# Reshaping a minibinder against a PEP-CTERM sorting domain-containing protein

A leucine on a long target loop lay at the centre of this site, with side chains from two binder helices gathered around it. The target was a PEP-CTERM sorting domain-containing protein from the Telluria group, and its partner was a 63-residue minibinder. However plausible they look, the structures and binding effects described here were computed, not measured.

Target sequence: MKNLKKTALASGLTLALLGGITPASQATVLTINFSLNGAFSGGVPSAPADPTAVFATAVFDDGGGTGSVTLTMSVLSNLLVGAYVNDWYFNLDPSITNQVNAPTFTHDASTTAASSITVFKNPNGFPNCCKADGTGGDYDINFEFPTANPGQLARNATSKYTLTGAGLTANSFNYLSVPQNADGGSYISAIHVQGYNDSVWIAGNGSTGGGGGGGGGGGSGGEVPEPGSLLLVGLGLLSLGLGRKLRLGSKTE

Starting binder sequence: SELDEVMKKAGLKSPIYRANLAHILANAYAEGKDVDEVLKANLRGHPAYPKIREFLRERGIVD

Backbone model:
Amino acid sequence: MKNLKKTALASGLTLALLGGITPASQATVLTINFSLNGAFSGGVPSAPADPTAVFATAVFDDGGGTGSVTLTMSVLSNLLVGAYVNDWYFNLDPSITNQVNAPTFTHDASTTAASSITVFKNPNGFPNCCKADGTGGDYDINFEFPTANPGQLARNATSKYTLTGAGLTANSFNYLSVPQNADGGSYISAIHVQGYNDSVWIAGNGSTGGGGGGGGGGGSGGEVPEPGSLLLVGLGLLSLGLGRKLRLGSKTE
Amino acid sequence: SELDEVMKKAGLKSPIYRANLAHILANAYAEGKDVDEVLKANLRGHPAYPKIREFLRERGIVD
Repeated sequence: MKNLKKTALASGLTLALLGGITPASQATVLTINFSLNGAFSGGVPSAPADPTAVFATAVFDDGGGTGSVTLTMSVLSNLLVGAYVNDWYFNLDPSITNQVNAPTFTHDASTTAASSITVFKNPNGFPNCCKADGTGGDYDINFEFPTANPGQLARNATSKYTLTGAGLTANSFNYLSVPQNADGGSYISAIHVQGYNDSVWIAGNGSTGGGGGGGGGGGSGGEVPEPGSLLLVGLGLLSLGLGRKLRLGSKTE
Repeated sequence: SELDEVMKKAGLKSPIYRANLAHILANAYAEGKDVDEVLKANLRGHPAYPKIREFLRERGIVD
């Protein structure tokens, strides 16, 4: 029994990936959403008023290849006027070591520039560049943005970079921070928001999908998947097995 | 979910931590990667590893 149909039989596959599964030439897109309910240290700003509303995103897109990944960091219009992102932390696949092919960064000059970019890894024993306040863990990459006007990464601003390094894909950044102790948190990305009478560190929530996908804005409603729109979003926020395998619909069916 | 409860009982106290880890493991599984290696890489020696690995092994996700 060795015909192609067996492959098709693996079946739910096709459907499974509303989240976009596909052979080699499709981009992998990692989307990381930030909402105020992700806060882990500090005091949140007064907007957005809905703590589940996404107000910032980071999107890694590898274009279906390796070695080059675009990163788009965006702050949406619903963040409090005057607030801005000062630091944006990410992680890197731990197999990228000091013998290192640390990424290089090329700014898209039409977008907001970081004032500095720090990349990992202390070859002598500390694996990270950066610690988030409180229990947010140790990270590998910091994009630091201006705290003075002009040039802040504030509402409606975007910062875009091309990251270059051997073997890089969007999933090279799909890794957790190192927790600072057993009770500490560990997150795929964190941002520091300032510009009001407090400041806050916020963890992001990640999802992956096939190329061409826009994230689902808003975050309302469950991530999805039902018959009919089964294909919707195979990105279970949920537990293994079902959601990923197939997602019966991300939210199950 | 059952995985979330196992992660919580294993000592991962932040719900966002658990959600991020679950997402990473599910993505690895869907891509045919070695889920145990991805789990180790993301827990980096955290004491929660044995309980989470055993849960996954019972379900045939890891060996």

The binder's Tyr17, Asn20, Leu21 and Ile24 on helix 2, with Asn42 on helix 3, surrounded that leucine, target Leu176. Each trial altered the best design so far, called the parent sequence.

## Trial 1: I24M

Binder Ile24 rested against target Asn174, Tyr175 and Leu176. After I24M, the predicted interface was far less stable.

The variant could not be placed reliably on the target. A longer, flexible methionine may have fitted poorly where the compact, branched isoleucine had sat.

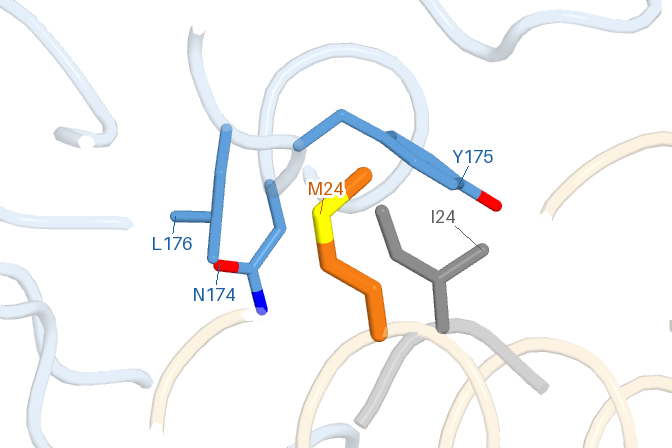
I24M beside target Asn174, Tyr175 and Leu176, with the old side chain gray, the new one orange and target residues blue. Here and below, any dashes link polar atoms that lie close in one sampled model; the text follows the consensus of the predictions, so the two can differ.

## Trial 2: H23F

His23, on binder helix 2, hydrogen-bonded to target Asn174 and the Gly206 backbone, and lay along Gly206, Ser207 and Thr208. Given H23F, the binder was predicted to bind more strongly, and the change was kept.

In a shifted pose, Phe23 gave up those hydrogen bonds but packed against the same residues and reached target Leu30. Covering this patch with a nonpolar ring was probably worth more than the polar contacts lost.

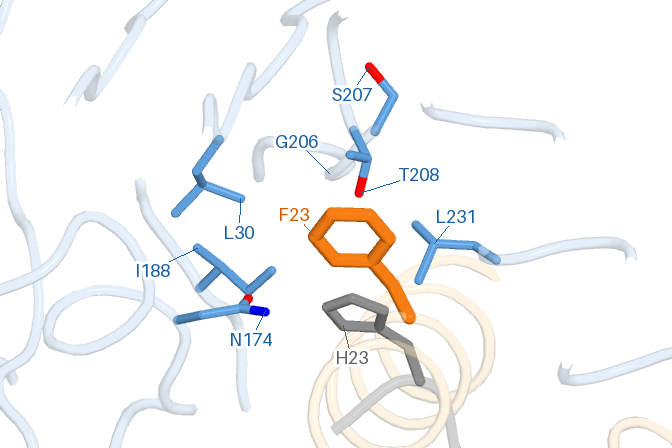
H23F among target Leu30, Asn174, Gly206, Ser207 and Thr208.

## Trial 3: Y17R

Tyr17, early in binder helix 2, leaned on target Leu176, Gly185 and Ser186. Under Y17R, predicted binding was far better, and arginine joined the parent sequence.

Arg17 still touched Ser186 and hydrogen-bonded to the backbone of target Ala182 and Gly184. The binder shifted, losing the hydrogen bond from its Ser14 to target Tyr187. The gain likely came from the guanidinium group, which is well suited to bridging a loop's exposed carbonyls.

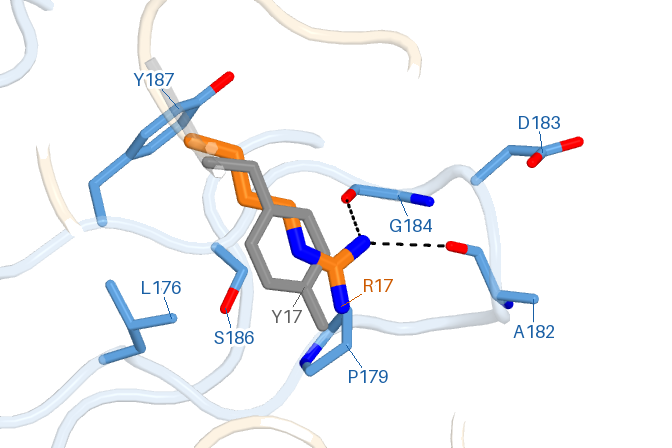
Y17R beside target Leu176, Ala182, Gly184 and Ser186.

## Trial 4: D63E

The binder's C-terminal Asp63 had no lasting contact with the target. Carrying D63E, the modelled complex appeared about as stable as before, so the parent sequence stood.

Although the pose moved, Glu63 found no partner either, as might be expected of a conservative change at a chain end.

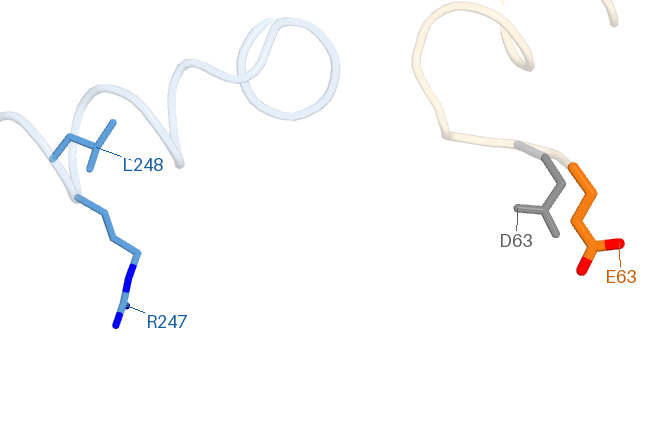
D63E with target Arg247 and Leu248.

## Trial 5: Y29F and D63E

Here D63E was paired with Y29F on binder helix 2. Tyr29 lay against target Leu240 in this comparison, while Asp63 was unengaged. The predicted grip stayed much as it was, and neither change was kept.

Phe29 met target Leu238 in a shifted pose, and Glu63 remained free. Exchanging one leucine contact for another was probably an even trade.

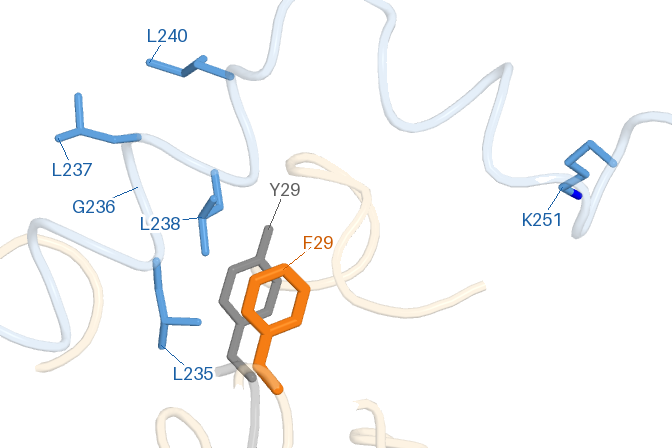
Y29F with target Leu238 and Leu240.

## Trial 6: S14P and K33Q

Two binder loop residues changed together: Ser14, which grazed target Tyr187, and Lys33, which grazed target Asp93. After S14P and K33Q, the interface was predicted to be more stable, and both were carried forward.

Pro14 settled against target Asp183 and Gln33 against Asn171. As the pose adjusted, binder Arg17 reached target Pro179, and binder Asn27 and Glu31 gained hydrogen bonds to target Asn171 and Thr28, respectively. Proline may have stiffened the approach to helix 2, but neither change was tested alone, so the credit could not be assigned.

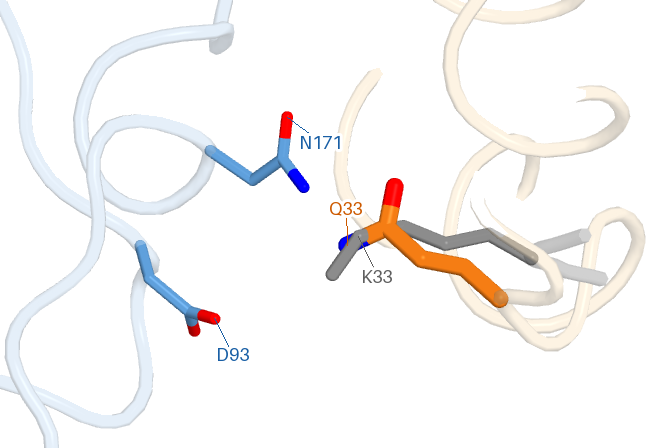
K33Q with target Asp93 and Asn171.

## Trial 7: E31Q and G60E

Glu31, on binder helix 2, hydrogen-bonded to target Thr28 and Asn171, whereas binder Gly60 sat in a loop without a steady partner. With E31Q and G60E, the binder was expected to bind about as strongly, and the pair was set aside.

Gln31 held Thr28 but lost Asn171, and Glu60 engaged nothing. Gains elsewhere, including a hydrogen bond from the binder's Ile24 backbone to target Asn174, may have compensated.

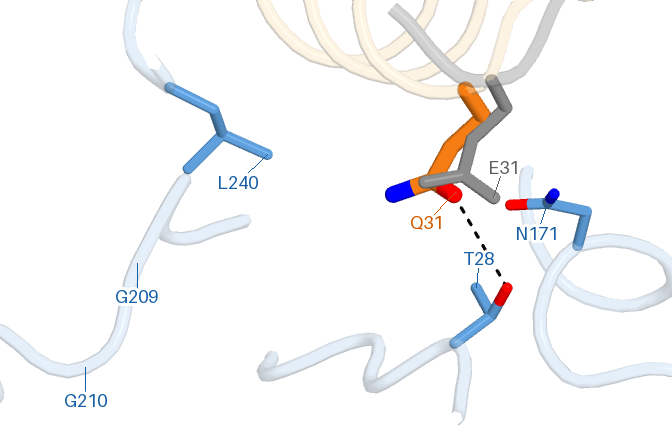
E31Q with target Thr28 and Asn171.

## Trial 8: F23R

Binder Phe23 covered target Leu30, Asn174 and Gly206 through Thr208. Under F23R, computed binding was far worse, so phenylalanine stayed.

No dependable binding geometry emerged. The likely problem was forcing a charge, costly to strip of water, onto a patch that had accommodated the rings of histidine and phenylalanine.

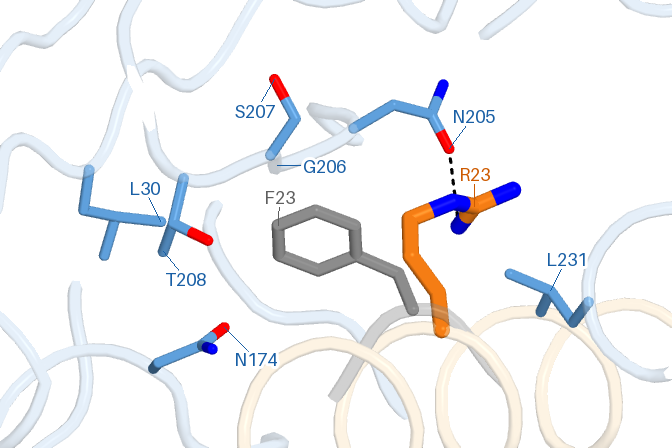
F23R among target Leu30, Asn174, Gly206, Ser207 and Thr208.

## Trial 9: R17F

Binder Arg17 touched target Pro179 and Ser186 and bonded to the Ala182 and Gly184 backbone. Carrying R17F, the modelled complex appeared less stable than that of the parent sequence, and the change was dropped.

Phe17 lay on target Leu176, Gly185 and Ser186, as tyrosine once had, and binder Pro14, Glu31 and Gln33 lost contacts. Aromatic packing apparently could not replace arginine's hydrogen bonds.

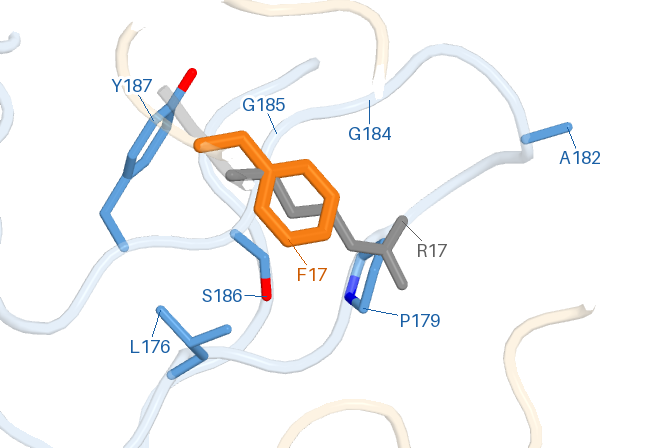
R17F beside target Leu176, Ala182, Gly184, Gly185 and Ser186.

## Trial 10: Q33S and N42F

Binder Gln33 touched target Asn171, while binder Asn42 sat against target Tyr175 and Leu176 and hydrogen-bonded to the leucine's backbone. Q33S and N42F together greatly loosened the predicted grip and were discarded.

The variant had no trustworthy pose to inspect. Phenylalanine cannot make asparagine's side-chain hydrogen bond and may have crowded the centre of the site, though a contribution from Q33S could not be excluded.

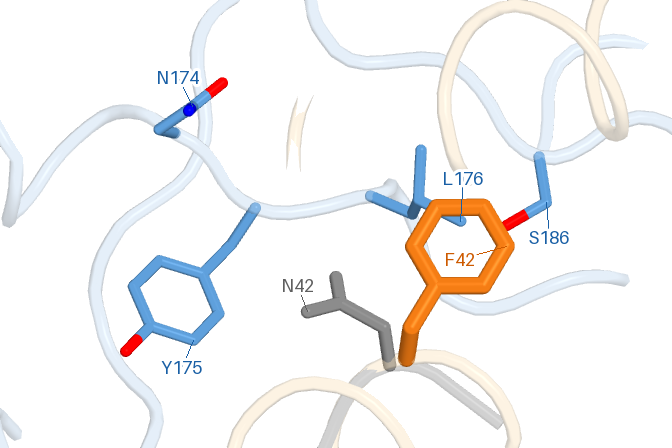
N42F, laid onto the earlier design's pose, beside target Asn174, Tyr175, Leu176 and Ser186.

## Trial 11: R59Y

Arg59, on binder helix 4, made no persistent target contact. After R59Y, the computed interface was about as stable as before, and arginine remained.

Tyr59 only brushed target Lys5, presumably too lightly to matter.

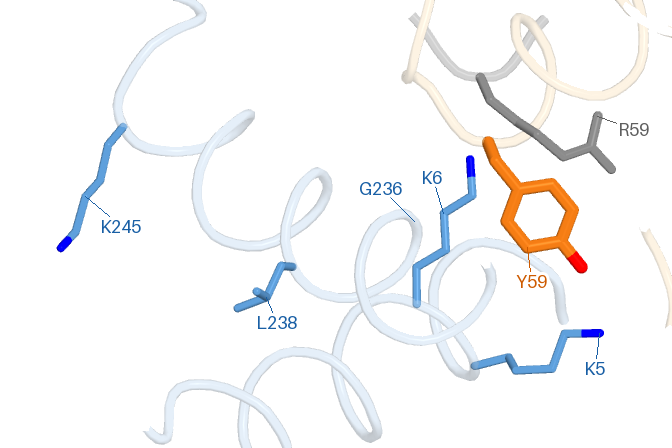
R59Y with target Lys5, Lys6 and Leu238.

## Trial 12: Y29L

In the current parent sequence, Tyr29 had no steady hold on the target. Given Y29L, the binder was predicted to bind roughly as strongly, and the change was not adopted.

Leu29 skimmed target Gly234. Binder Lys13 and Pro14 let go of target Asp183, but Pro14 found Gly185 and Tyr187, and binder Arg44 bonded to the target's Leu176 backbone. These exchanges may have cancelled out.

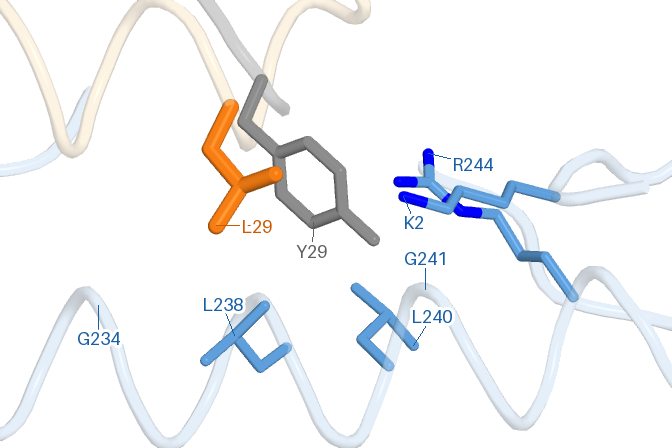
Y29L with target Gly234, Leu238 and Leu240.

## Trial 13: I61W

Ile61, in the binder's terminal loop, lacked a regular target partner. Under I61W, predicted binding was essentially unaffected, leaving the parent sequence in place.

The pose shifted, but Trp61 stayed unengaged. Its large ring seemingly had nothing to settle against.

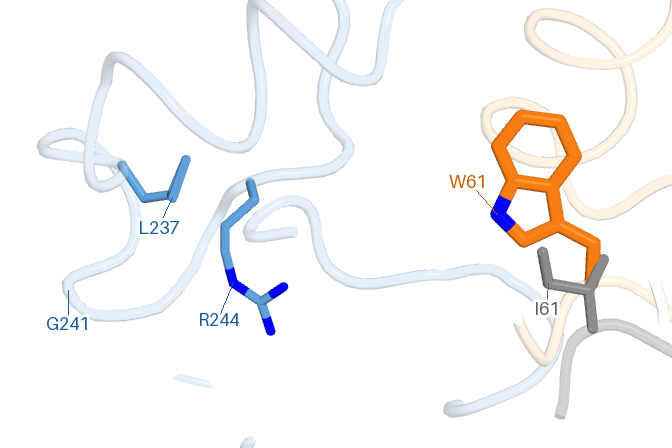
I61W with target Leu237, Gly241 and Arg244.

## Trial 14: R17H

Binder Arg17 bridged the backbone of target Ala182 and Gly184 while touching Pro179 and Ser186. Carrying R17H, the modelled complex appeared less stable, so arginine was retained.

His17 kept only Ser186, probably being too short to span the carbonyls. Binder Pro14, Glu31 and Gln33 again lost contacts, and new packing from the binder's ends onto target Gly228, Leu231 and Leu235 apparently did not make up the difference.

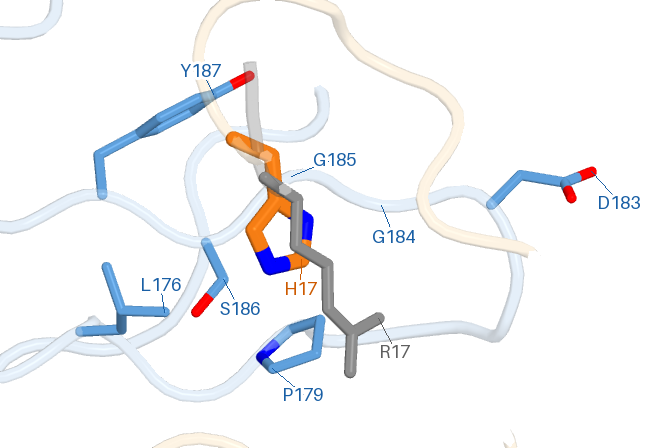
R17H beside target Pro179, Gly184 and Ser186.

## Trial 15: N27K and Y29Q

On binder helix 2, Asn27 hydrogen-bonded to target Asn171, while Tyr29 had no consistent partner. N27K and Y29Q left the predicted grip about where it was, and neither was kept.

Lys27 preserved the Asn171 bond, added one to the target's Val29 backbone and touched Leu30, while Gln29 met target Gly234. Binder Glu31 lost its bond to target Thr28. The contacts alone did not explain why the additions brought no gain.

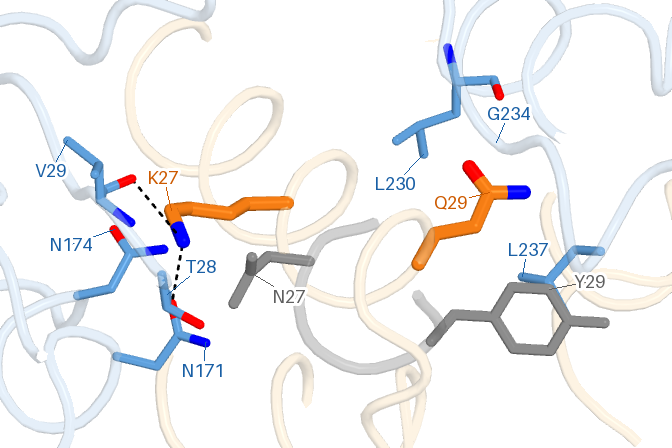
N27K and Y29Q with target Thr28, Val29, Asn171 and Gly234.

## The design with S14P, Y17R, H23F and K33Q

The best design came from trial 6. It was predicted to bind far better than the starting binder, and its interface was modelled with confidence.

Final binder sequence: SELDEVMKKAGLKPPIRRANLAFILANAYAEGQDVDEVLKANLRGHPAYPKIREFLRERGIVD

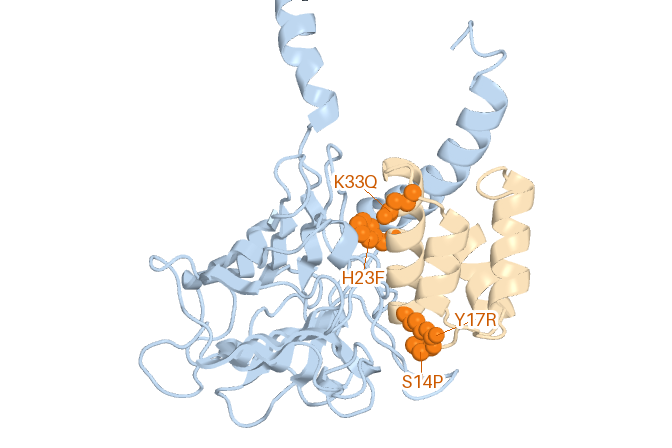
The whole final complex, with the target pale blue, the binder pale orange and the side chains that differ from the start as orange spheres.

## What this target wants from a binder

The predictions favored a close fit around target Leu176, supplied by binder Asn20, Leu21, Ile24 and Asn42, with both asparagines also bonding to target backbone. On one flank, binder position 17 did best with a long hydrogen-bond donor reaching target Ala182 and Gly184: arginine outperformed tyrosine, phenylalanine and histidine. On the other, position 23 did best with a nonpolar ring against target Leu30 and Gly206 through Thr208. At the rim, binder Pro14 and Gln33 were favored as a pair.

The predictions argued most strongly against methionine at 24, arginine at 23, and phenylalanine at 42 combined with serine at 33. The changes tried at 27, 29, 31 and near the binder's C-terminus made little difference. Overall, they favored preserving the compact centre and matching each flank's chemistry, since the same arginine that suited one flank was strongly disfavored on the other.